Side-chain changes in a nanobody designed against an ArsR family regulator

The starting design is a 115-residue nanobody (VHH), modelled with its CDR loops and part of its framework against helices, loops and a strand of an ArsR family transcriptional regulator from Bacillota. All structures and binding effects described here are computed, not measured. Residues are numbered sequentially along each chain, with no antibody numbering scheme.

Target sequence: MSLTRVFRALADETRRQILQLLQEGDLTAGEIAAHFELSWPTISHHLNVLKQAHLVQDYRKGQHIYYSLNTTVFQEVMSWVMALMAERERKKAGEAGRRGKEKQGGEGGCRRKIRARTMLSPGEA

Starting design: QLQLVESGGGLVQAGGSMRLSCAASRNSDFSSMGWHRQAPGKQRELVAKISDGGTYYADSVKGRFTISRDNTKNTVYLQMNSLKVEDTAVYYCAAFLYSRPEIYWGQGTQVTVSS

In silico complex, binder last:
Amino acid sequence: MSLTRVFRALADETRRQILQLLQEGDLTAGEIAAHFELSWPTISHHLNVLKQAHLVQDYRKGQHIYYSLNTTVFQEVMSWVMALMAERERKKAGEAGRRGKEKQGGEGGCRRKIRARTMLSPGEA
Amino acid sequence: QLQLVESGGGLVQAGGSMRLSCAASRNSDFSSMGWHRQAPGKQRELVAKISDGGTYYADSVKGRFTISRDNTKNTVYLQMNSLKVEDTAVYYCAAFLYSRPEIYWGQGTQVTVSS
């Protein structure tokens, strides 16, 4: 997984909206495009960027090809974010523990949950 | 290979009407069908689309253009009324299949609105 590619893909508002749609269920390319007022080449470009970042995957079900969220990639991104924040919390707990009590950050809880419903950072397109 | 075959287009006076048609070369299961247009020196823009969820029109054509499709969903139409010189463009039929992620395009048809 390329973190840079993932964050670049998440920087665009339309791509985050596509991910939010897919959270509610898998959709074909045409069904996704139906939700937007953008040209279809623009939507297809966004889907390709998401697919190259491995944030979505396509699969065949019957005679349809659906896009779905790649929950493994979302779990990896959330684990990275939580690891960064757990290191900060561990440093804070270490400072407090020098005064008599030690505390671990919330590392474990966040690492078990890797779904991102909306990618919250605004970014460039 | 599936092809979209466009008909209609040509020259029309401002205020006039024109109907574009686009038919699939074989029966297909389209999820969405629609029309884009491209004026000289401009980017291709969405004009209208139709799916099982309904229709959409660009603001510039609302109330003047109507998209529809036949019972088989293999032919899409664009009825263009009250045409303006600004509607002059190459109009492209486009569609998505449920079975493929690619956009299928027609060859384009010229619509020229004279004042």
């Amino acid at each position: 997984m390329s973190l840079t590619r993932v964050f670049r893909a998440l920087a665009d508002e339309t791509r985050r909206q596509i991910l939010q749609l897919l959270q509610e269920g898998d959709l074909t390319a045409g069904e996704i495009a139906a939700h937007f007022e953008l040209s279809w080449p623009t939507i297809s470009h966004h889907l390709n960027v998401l697919k190259q970042a491995h944030l979505v995957q396509d699969y065949r079900k019957g005679q349809h090809i659906y896009y779905s969220l790649n929950t493994t990639v979302f779990q990896e991104v959330m684990s990275w974010v939580m690891a960064l924040m757990a290191e900060r919390e561990r440093k804070k707990a270490g400072e407090a523990g020098r005064r008599g009590k030690e505390k671990q950050g919330g590392e474990g809880g966040c690492r078990r949950k890797i779904r991102a419903r909306t990618m919250l950072s605004p970014g460039e397109a | 290979q599936l092809q979209l075959v466009e008909s209609g287009g040509g020259l029309v006076q401002a205020g006039g009407s024109m109907r574009l048609s686009c038919a699939a070369s074989r029966n297909s299961d389209f999820s969405s069908m629609g029309w884009h247009r491209q004026a000289p020196g401009k980017q291709r823009e969405l004009v209208a689309k139709i799916s099982d969820g309904g229709t959409y029109y660009a603001d510039s054509v609302k109330g003047r253009f109507t998209i529809s499709r036949d019972n088989t969903k293999n032919t899409v139409y664009l009825q263009m009324n009250s045409l303006k010189v600004e509607d002059t463009a190459v109009y492209y039929c486009a569609a998505f299949l449920y079975s493929r992620p690619e956009i299928y395009w027609g060859q384009g048809t010229q619509v020229t609105v004279s004042s």

The target's Trp40 is surrounded by the binder's Ser32 (CDR1), His36 (framework), Lys49 (CDR2), and Ala94, Phe96 and Ile103 (CDR3). Binder Lys49 also hydrogen-bonds to the target backbone at Ala33, Ala34 and Phe36, while binder Tyr98 forms a backbone-to-backbone hydrogen bond with target Ile65. Each candidate is made from, and compared with, the best design so far, called the incumbent.

D29N+I103V is predicted to bind far more weakly than the starting design. In the incumbent, Asp29 of CDR1 only grazes target His64, whereas Ile103 lies against target Trp40 and Pro41. The shorter valine may cover these rings less well, but the candidate has no reliable pose and the two changes cannot be separated.

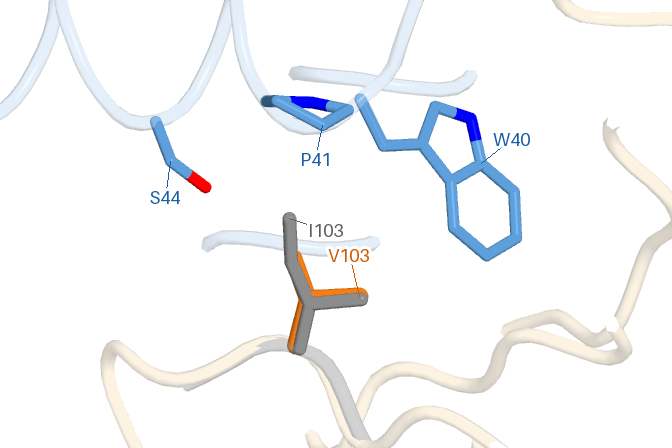
I103V laid onto the incumbent's pose, with the old side chain in gray, the new one in orange, and target Trp40, Pro41 and Ser44 in blue. Only one of the repeated predictions is pictured each time, with dashes for its possible hydrogen bonds; the discussion ignores those that don't recur across predictions.

F96Y is far inferior by the score. The binder's Phe96 fits against target Ala29, Gly30, Ala33 and Trp40, a largely nonpolar surface where small residues leave space for a ring. Tyrosine adds only a hydroxyl, yet the complex is no longer modelled with confidence, perhaps because that group finds neither room nor a hydrogen-bond partner.

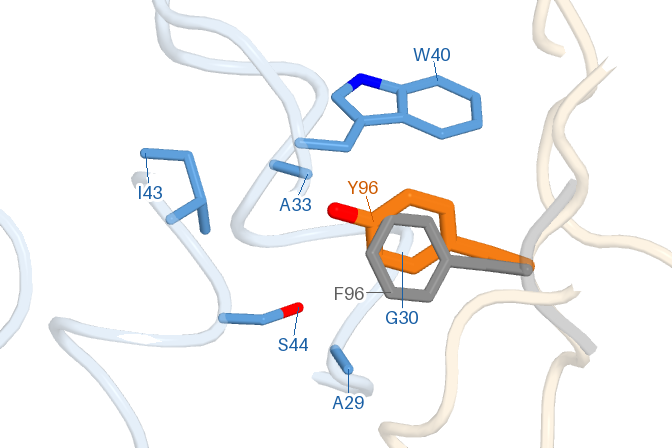
F96Y overlaid on the incumbent's pose, among target Ala29, Gly30, Ala33, Trp40, Ile43 and Ser44.

With G53L, the binder is predicted to bind more tightly. Glycine at this CDR2 position makes no consistent contact, while leucine reaches Ala34 and His35 at the end of a target helix. The gain probably comes from covering a methyl group and a ring with a nonpolar side chain. G53L is carried forward.

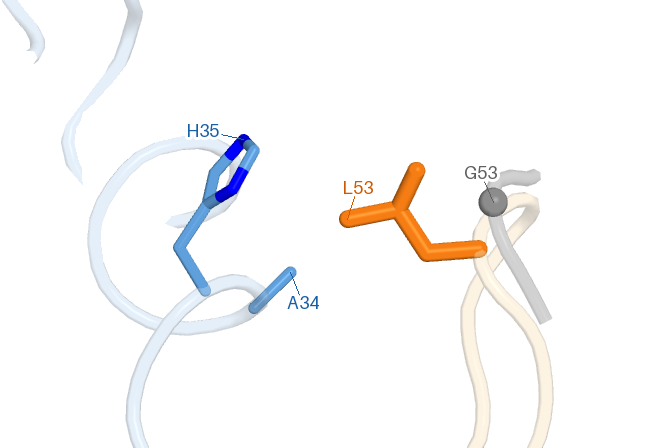
G53L beside target Ala34 and His35.

G34S gives much weaker predicted binding than the new incumbent. The binder's Gly34, in CDR1, just brushes target Trp40, and with serine no dependable pose emerges. A glycine with little contact can still matter, and here the absence of a side chain may leave space for the bulky indole ring.

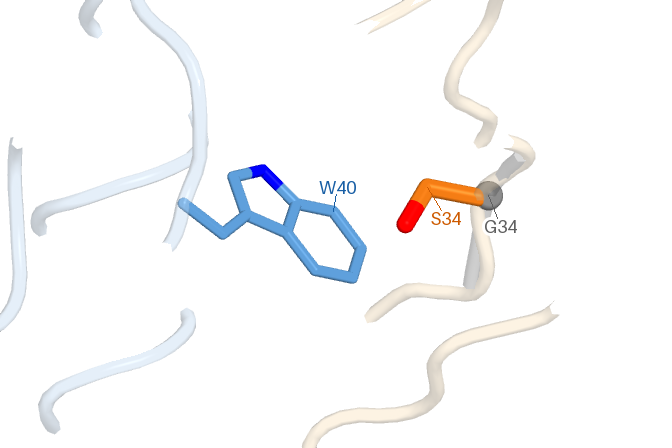
G34S placed on the incumbent's pose, next to target Trp40.

By the score, S31T is greatly inferior. Ser31 of CDR1 rests on target Gly30, where the lack of a side chain allows a close approach to the helix backbone. Threonine keeps the hydroxyl but adds a methyl branch that may crowd this spot, although the candidate's placement is too uncertain to show a clash.

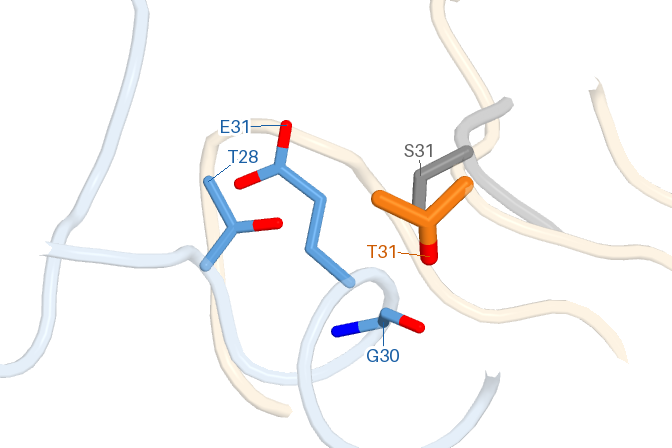
S31T laid onto the incumbent's pose, with target Thr28, Gly30 and Glu31.

Y56R+R100N is superior by the score. Tyr56 of CDR2 lies against Glu37 in a target loop; arginine keeps that contact and adds a salt bridge to the carboxylate. Position 100 in CDR3 only skims target Ile65, as either arginine or asparagine. Elsewhere, binder Pro101 gains contact with target Ile65, and binder Lys49 loses its packing against target Trp40. The new charge pair is a plausible cause, but neither change is tested alone. Both join G53L in the incumbent.

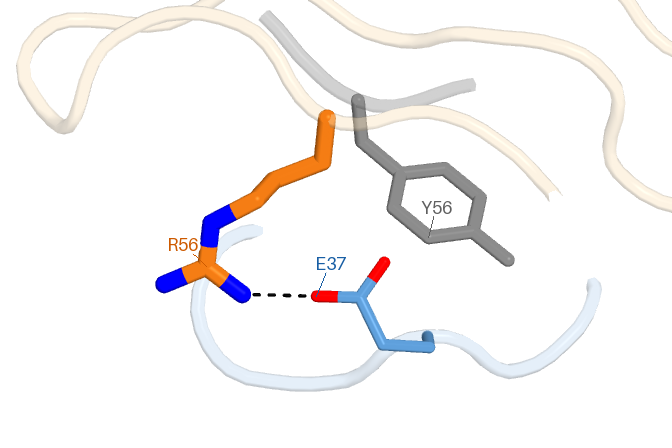
Y56R beside target Glu37.

Y57L+Y98V is predicted to bind much more weakly. The binder's Tyr98 spreads across target Thr28, Glu31 and His64. Valine retains the contact with His64 and the backbone hydrogen bond to target Ile65, but no longer packs against Thr28 or Glu31. Position 57 in CDR2 stays at the fringe of target Glu37, and binder Leu46 gains contact with target Trp40. Losing the reach of Tyr98 is the likelier explanation, though Y57L may contribute.

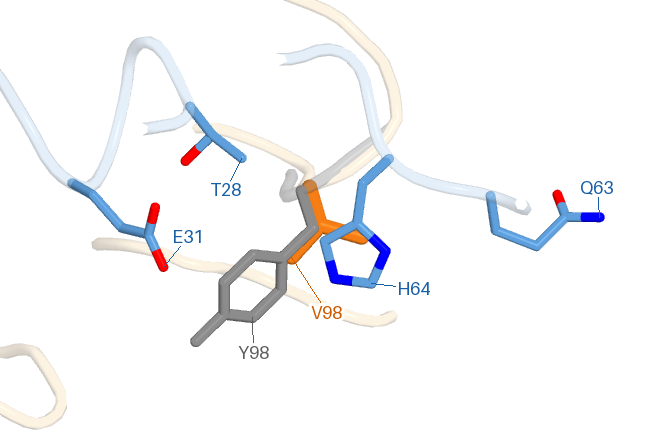
Y98V with target Thr28, Glu31, Gln63 and His64.

The pair Y57N+F96N is far inferior by the score and yields no trustworthy pose. Binder Tyr57 has only marginal contact with target Glu37, while Phe96 is central to the interface. A small polar amide seems a poor substitute for a ring against the target's alanines and Trp40, but the effect cannot be assigned to one change.

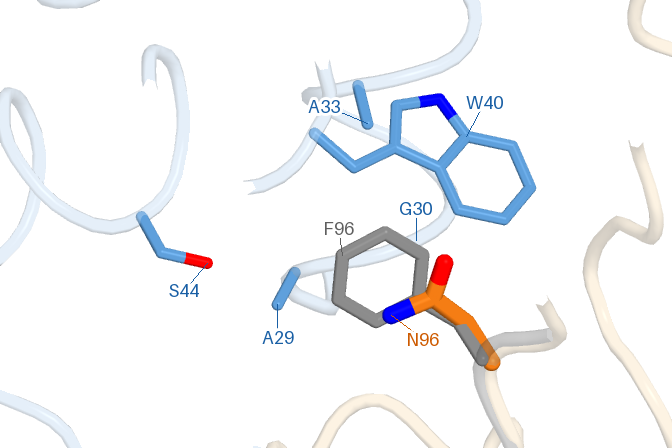
F96N overlaid on the incumbent's pose, with target Ala29, Gly30, Ala33, Trp40 and Ser44.

For A94Y+I103D, predicted binding is far weaker. Both original CDR3 residues lean on target Trp40, and Ile103 also meets target Pro41. Tyrosine could overfill the space an alanine occupies, and aspartate would set a charge against nonpolar rings. Either might suffice, and there is no reliable model of the complex to distinguish them.

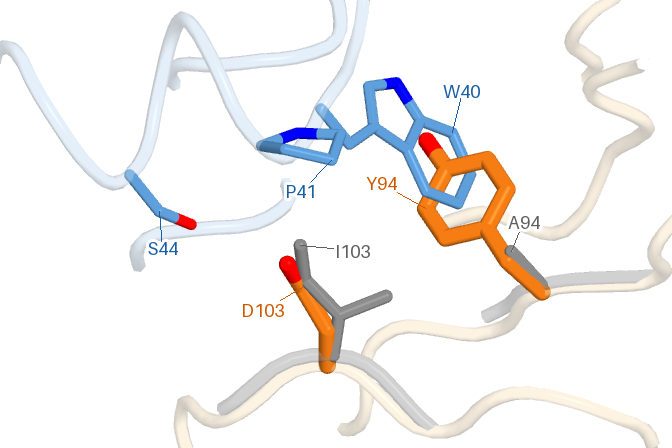
A94Y+I103D placed on the incumbent's pose, near target Trp40, Pro41 and Ser44.

F96S leaves the design greatly inferior by the score, with no well-defined placement on the target. Serine is too short to span the surface from target Ala29 to Trp40 that phenylalanine covers. It presumably leaves a gap and puts a polar group in nonpolar surroundings.

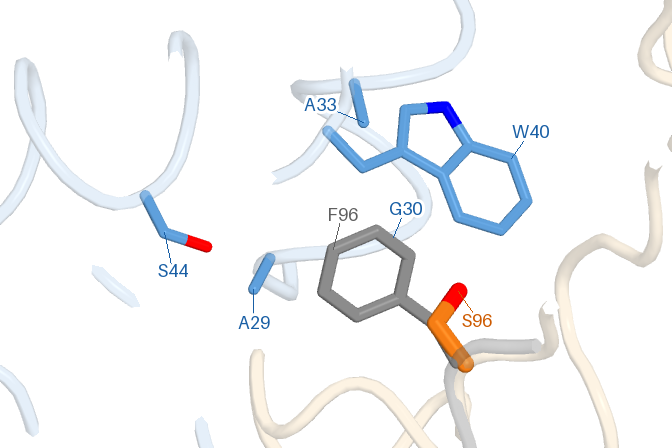
F96S laid onto the incumbent's pose, among target Ala29, Gly30, Ala33, Trp40 and Ser44.

S31G+G34Y is expected to bind far more weakly. In CDR1, the first change removes the side chain facing target Gly30, and the second introduces a large ring beside target Trp40. The resulting pose is uncertain. Since even serine is poorly tolerated at binder position 34, tyrosine there could account for the loss, so little can be concluded about S31G.

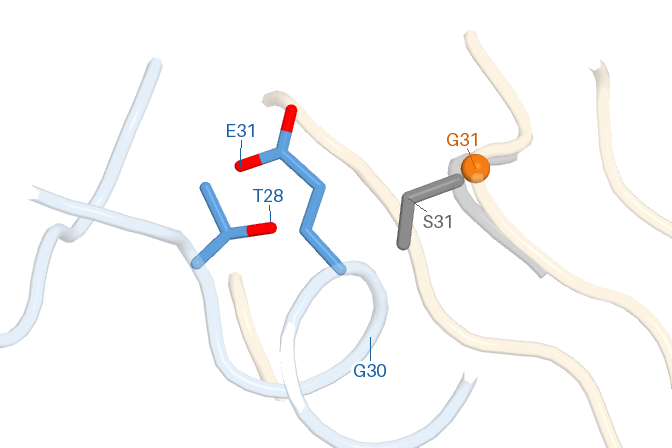
S31G overlaid on the incumbent's pose, with target Thr28, Gly30 and Glu31.

S99G is much inferior by the score and cannot be placed confidently. Ser99 of CDR3 makes only glancing contact with target Arg60, Gln63, His64 and Ile65, so its contacts do not explain a loss this large. Glycine may loosen the loop next to binder Tyr98 and its backbone hydrogen bond.

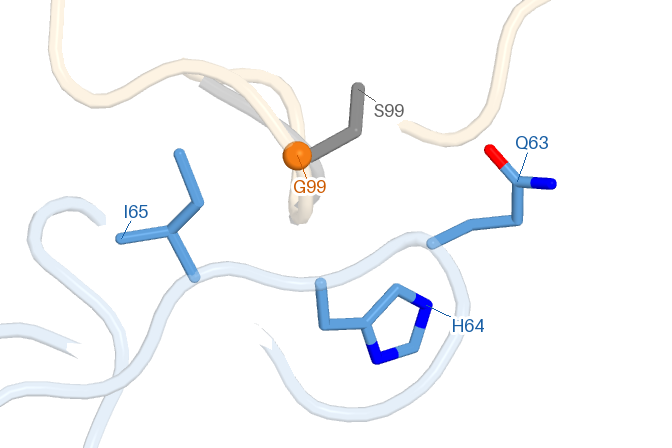
S99G near target Gln63, His64 and Ile65.

I103T on its own sharply weakens predicted binding. Threonine is branched like isoleucine, but it is shorter and brings a hydroxyl to a position that faces target Trp40 and Pro41. No credible pose results. The single change shows that binder Ile103 matters in the model, probably as nonpolar cover for those rings.

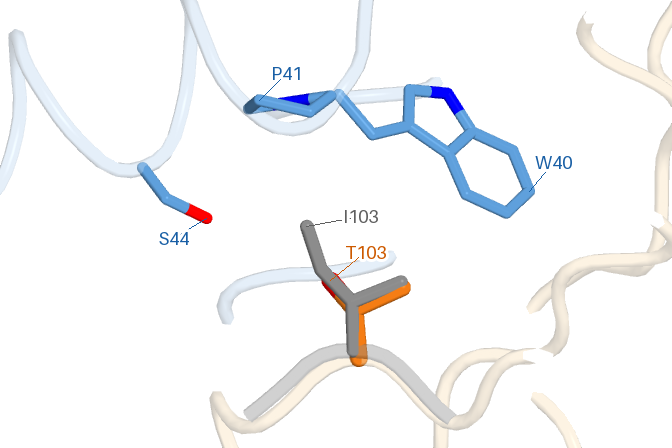
I103T placed on the incumbent's pose, beside target Trp40, Pro41 and Ser44.

S31N+I103L proves far inferior by the score, and its placement is unresolved. Asparagine enlarges the binder residue resting on target Gly30, while leucine preserves size and nonpolar character against target Trp40 and Pro41 but moves the branch point. Whether leucine alone would be tolerated remains open.

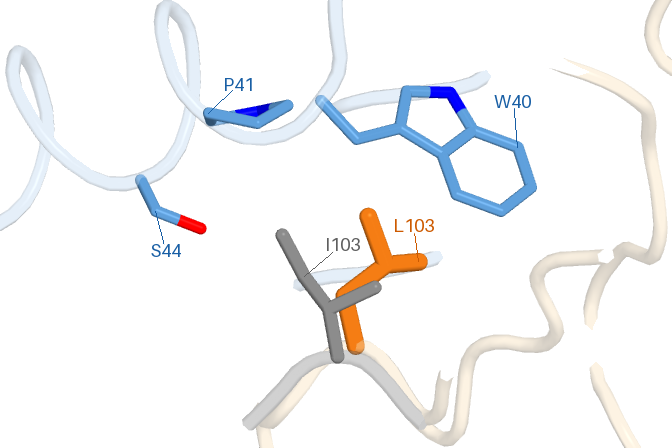
I103L laid onto the incumbent's pose, with target Trp40, Pro41 and Ser44.

The F96L candidate is predicted to bind much more weakly. Leucine is nonpolar, but it is smaller than phenylalanine and lacks the flat face that lies among target Ala29, Gly30, Ala33 and Trp40. It gives no dependable pose, which suggests that hydrophobicity alone is not enough here.

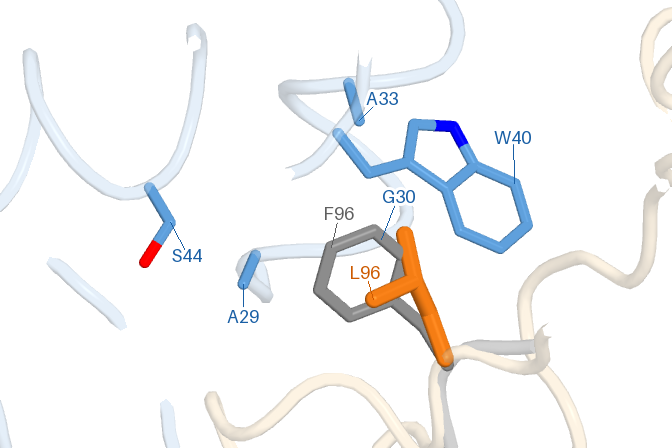
F96L among target Ala29, Gly30, Ala33, Trp40 and Ser44.

F96M is likewise far inferior by the score, with an uncertain pose. Methionine is long and flexible enough to adapt to many nonpolar pockets, yet it apparently cannot replace the ring beside target Trp40. Taken with the other changes at binder position 96, this points to a need for the shape of an unsubstituted phenyl ring.

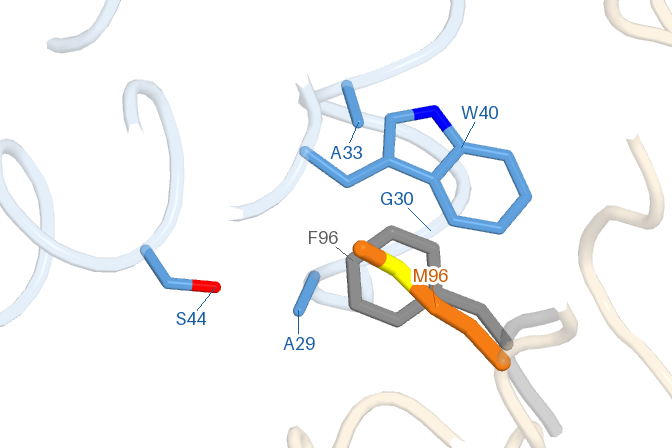
F96M with target Ala29, Gly30, Ala33, Trp40 and Ser44.

S31N alone is predicted to bind far more weakly and gives no reliable complex. Like threonine, asparagine may be too bulky for the close approach to target Gly30. This change is sufficient to account for the poor outcome of S31N+I103L, so that pair is not evidence against leucine at binder position 103.

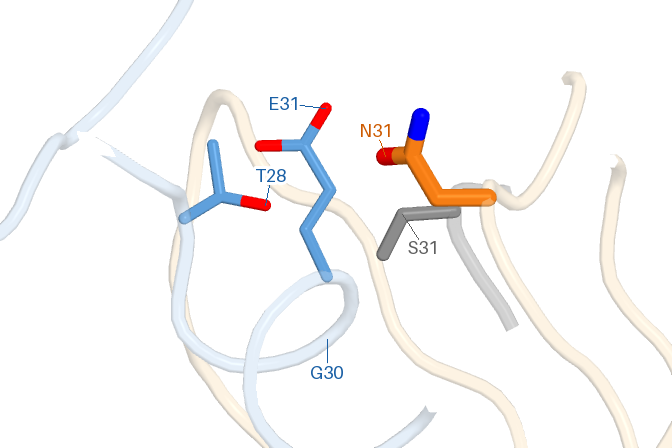
S31N overlaid on the incumbent's pose, near target Thr28, Gly30 and Glu31.

S32L is predicted to bind more tightly. Ser32 of CDR1 hydrogen-bonds to the backbone of target Gly30 and touches target Trp40. Leucine gives up that bond but packs against target Gly30, Ala33, Ala34 and Trp40. In addition, binder Leu46 gains contact with target Trp40, and binder Lys49 forms a salt bridge with target Glu37. The broader nonpolar contact, together with these adjustments, appears to outweigh the lost hydrogen bond, and the change is kept.

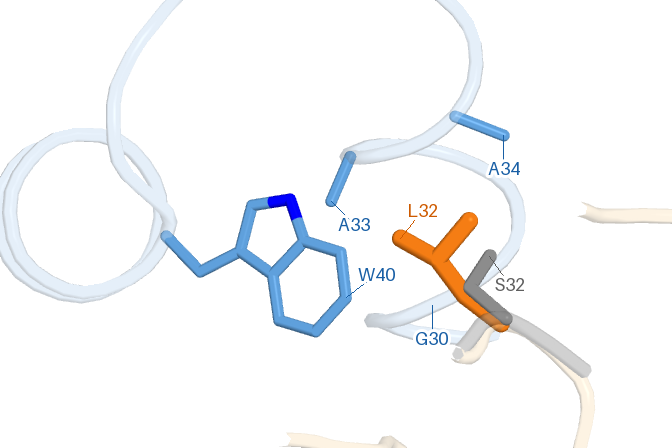
S32L among target Gly30, Ala33, Ala34 and Trp40.

The best design of the series carries S32L+G53L+Y56R+R100N. It is far superior to the starting design by the score, and its interface is modelled with confidence.

Final design: QLQLVESGGGLVQAGGSMRLSCAASRNSDFSLMGWHRQAPGKQRELVAKISDLGTRYADSVKGRFTISRDNTKNTVYLQMNSLKVEDTAVYYCAAFLYSNPEIYWGQGTQVTVSS

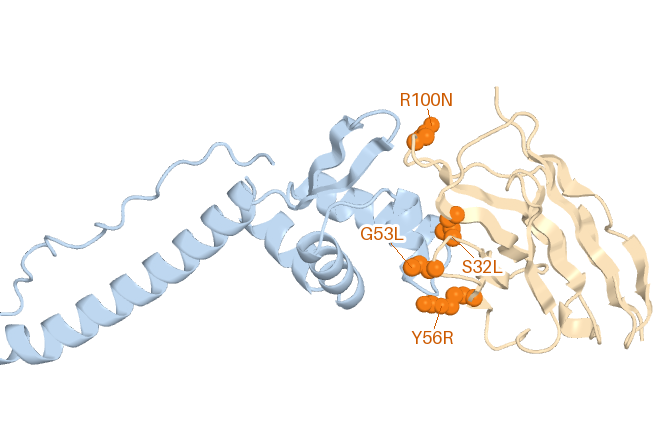
The whole final complex, with the target in pale blue, the binder in pale orange, and side chains that differ from the start as orange spheres.

The predictions favor a binder that encloses target Trp40 and the neighbouring helix with closely fitted, mostly nonpolar side chains. On the binder, that means phenylalanine at 96, a nonpolar residue such as isoleucine at 103, and leucines at 32 and 53, which between them cover target Gly30, Ala33, Ala34 and His35. Binder Ala94 and the framework residues His36, Leu46 and Trp105 complete the packing around target Trp40 and Pro41.

Around this core, the favored design offers positive charge to target Glu37 through Lys49 and Arg56, although the benefit of Arg56 is seen only together with R100N. It also keeps the hydrogen bonds from His36 and Lys49 to the target backbone, and a large aromatic residue, Tyr98, that reaches target Thr28, Glu31 and His64 while its backbone pairs with the target strand.

The predictions argue against enlarging binder Ser31 or Gly34, replacing Phe96 even with a similar residue, making position 103 polar, or putting glycine at 99. Added bulk is favored where it reaches uncovered target surface, and disfavored where a small residue seems to allow the two proteins to sit close together.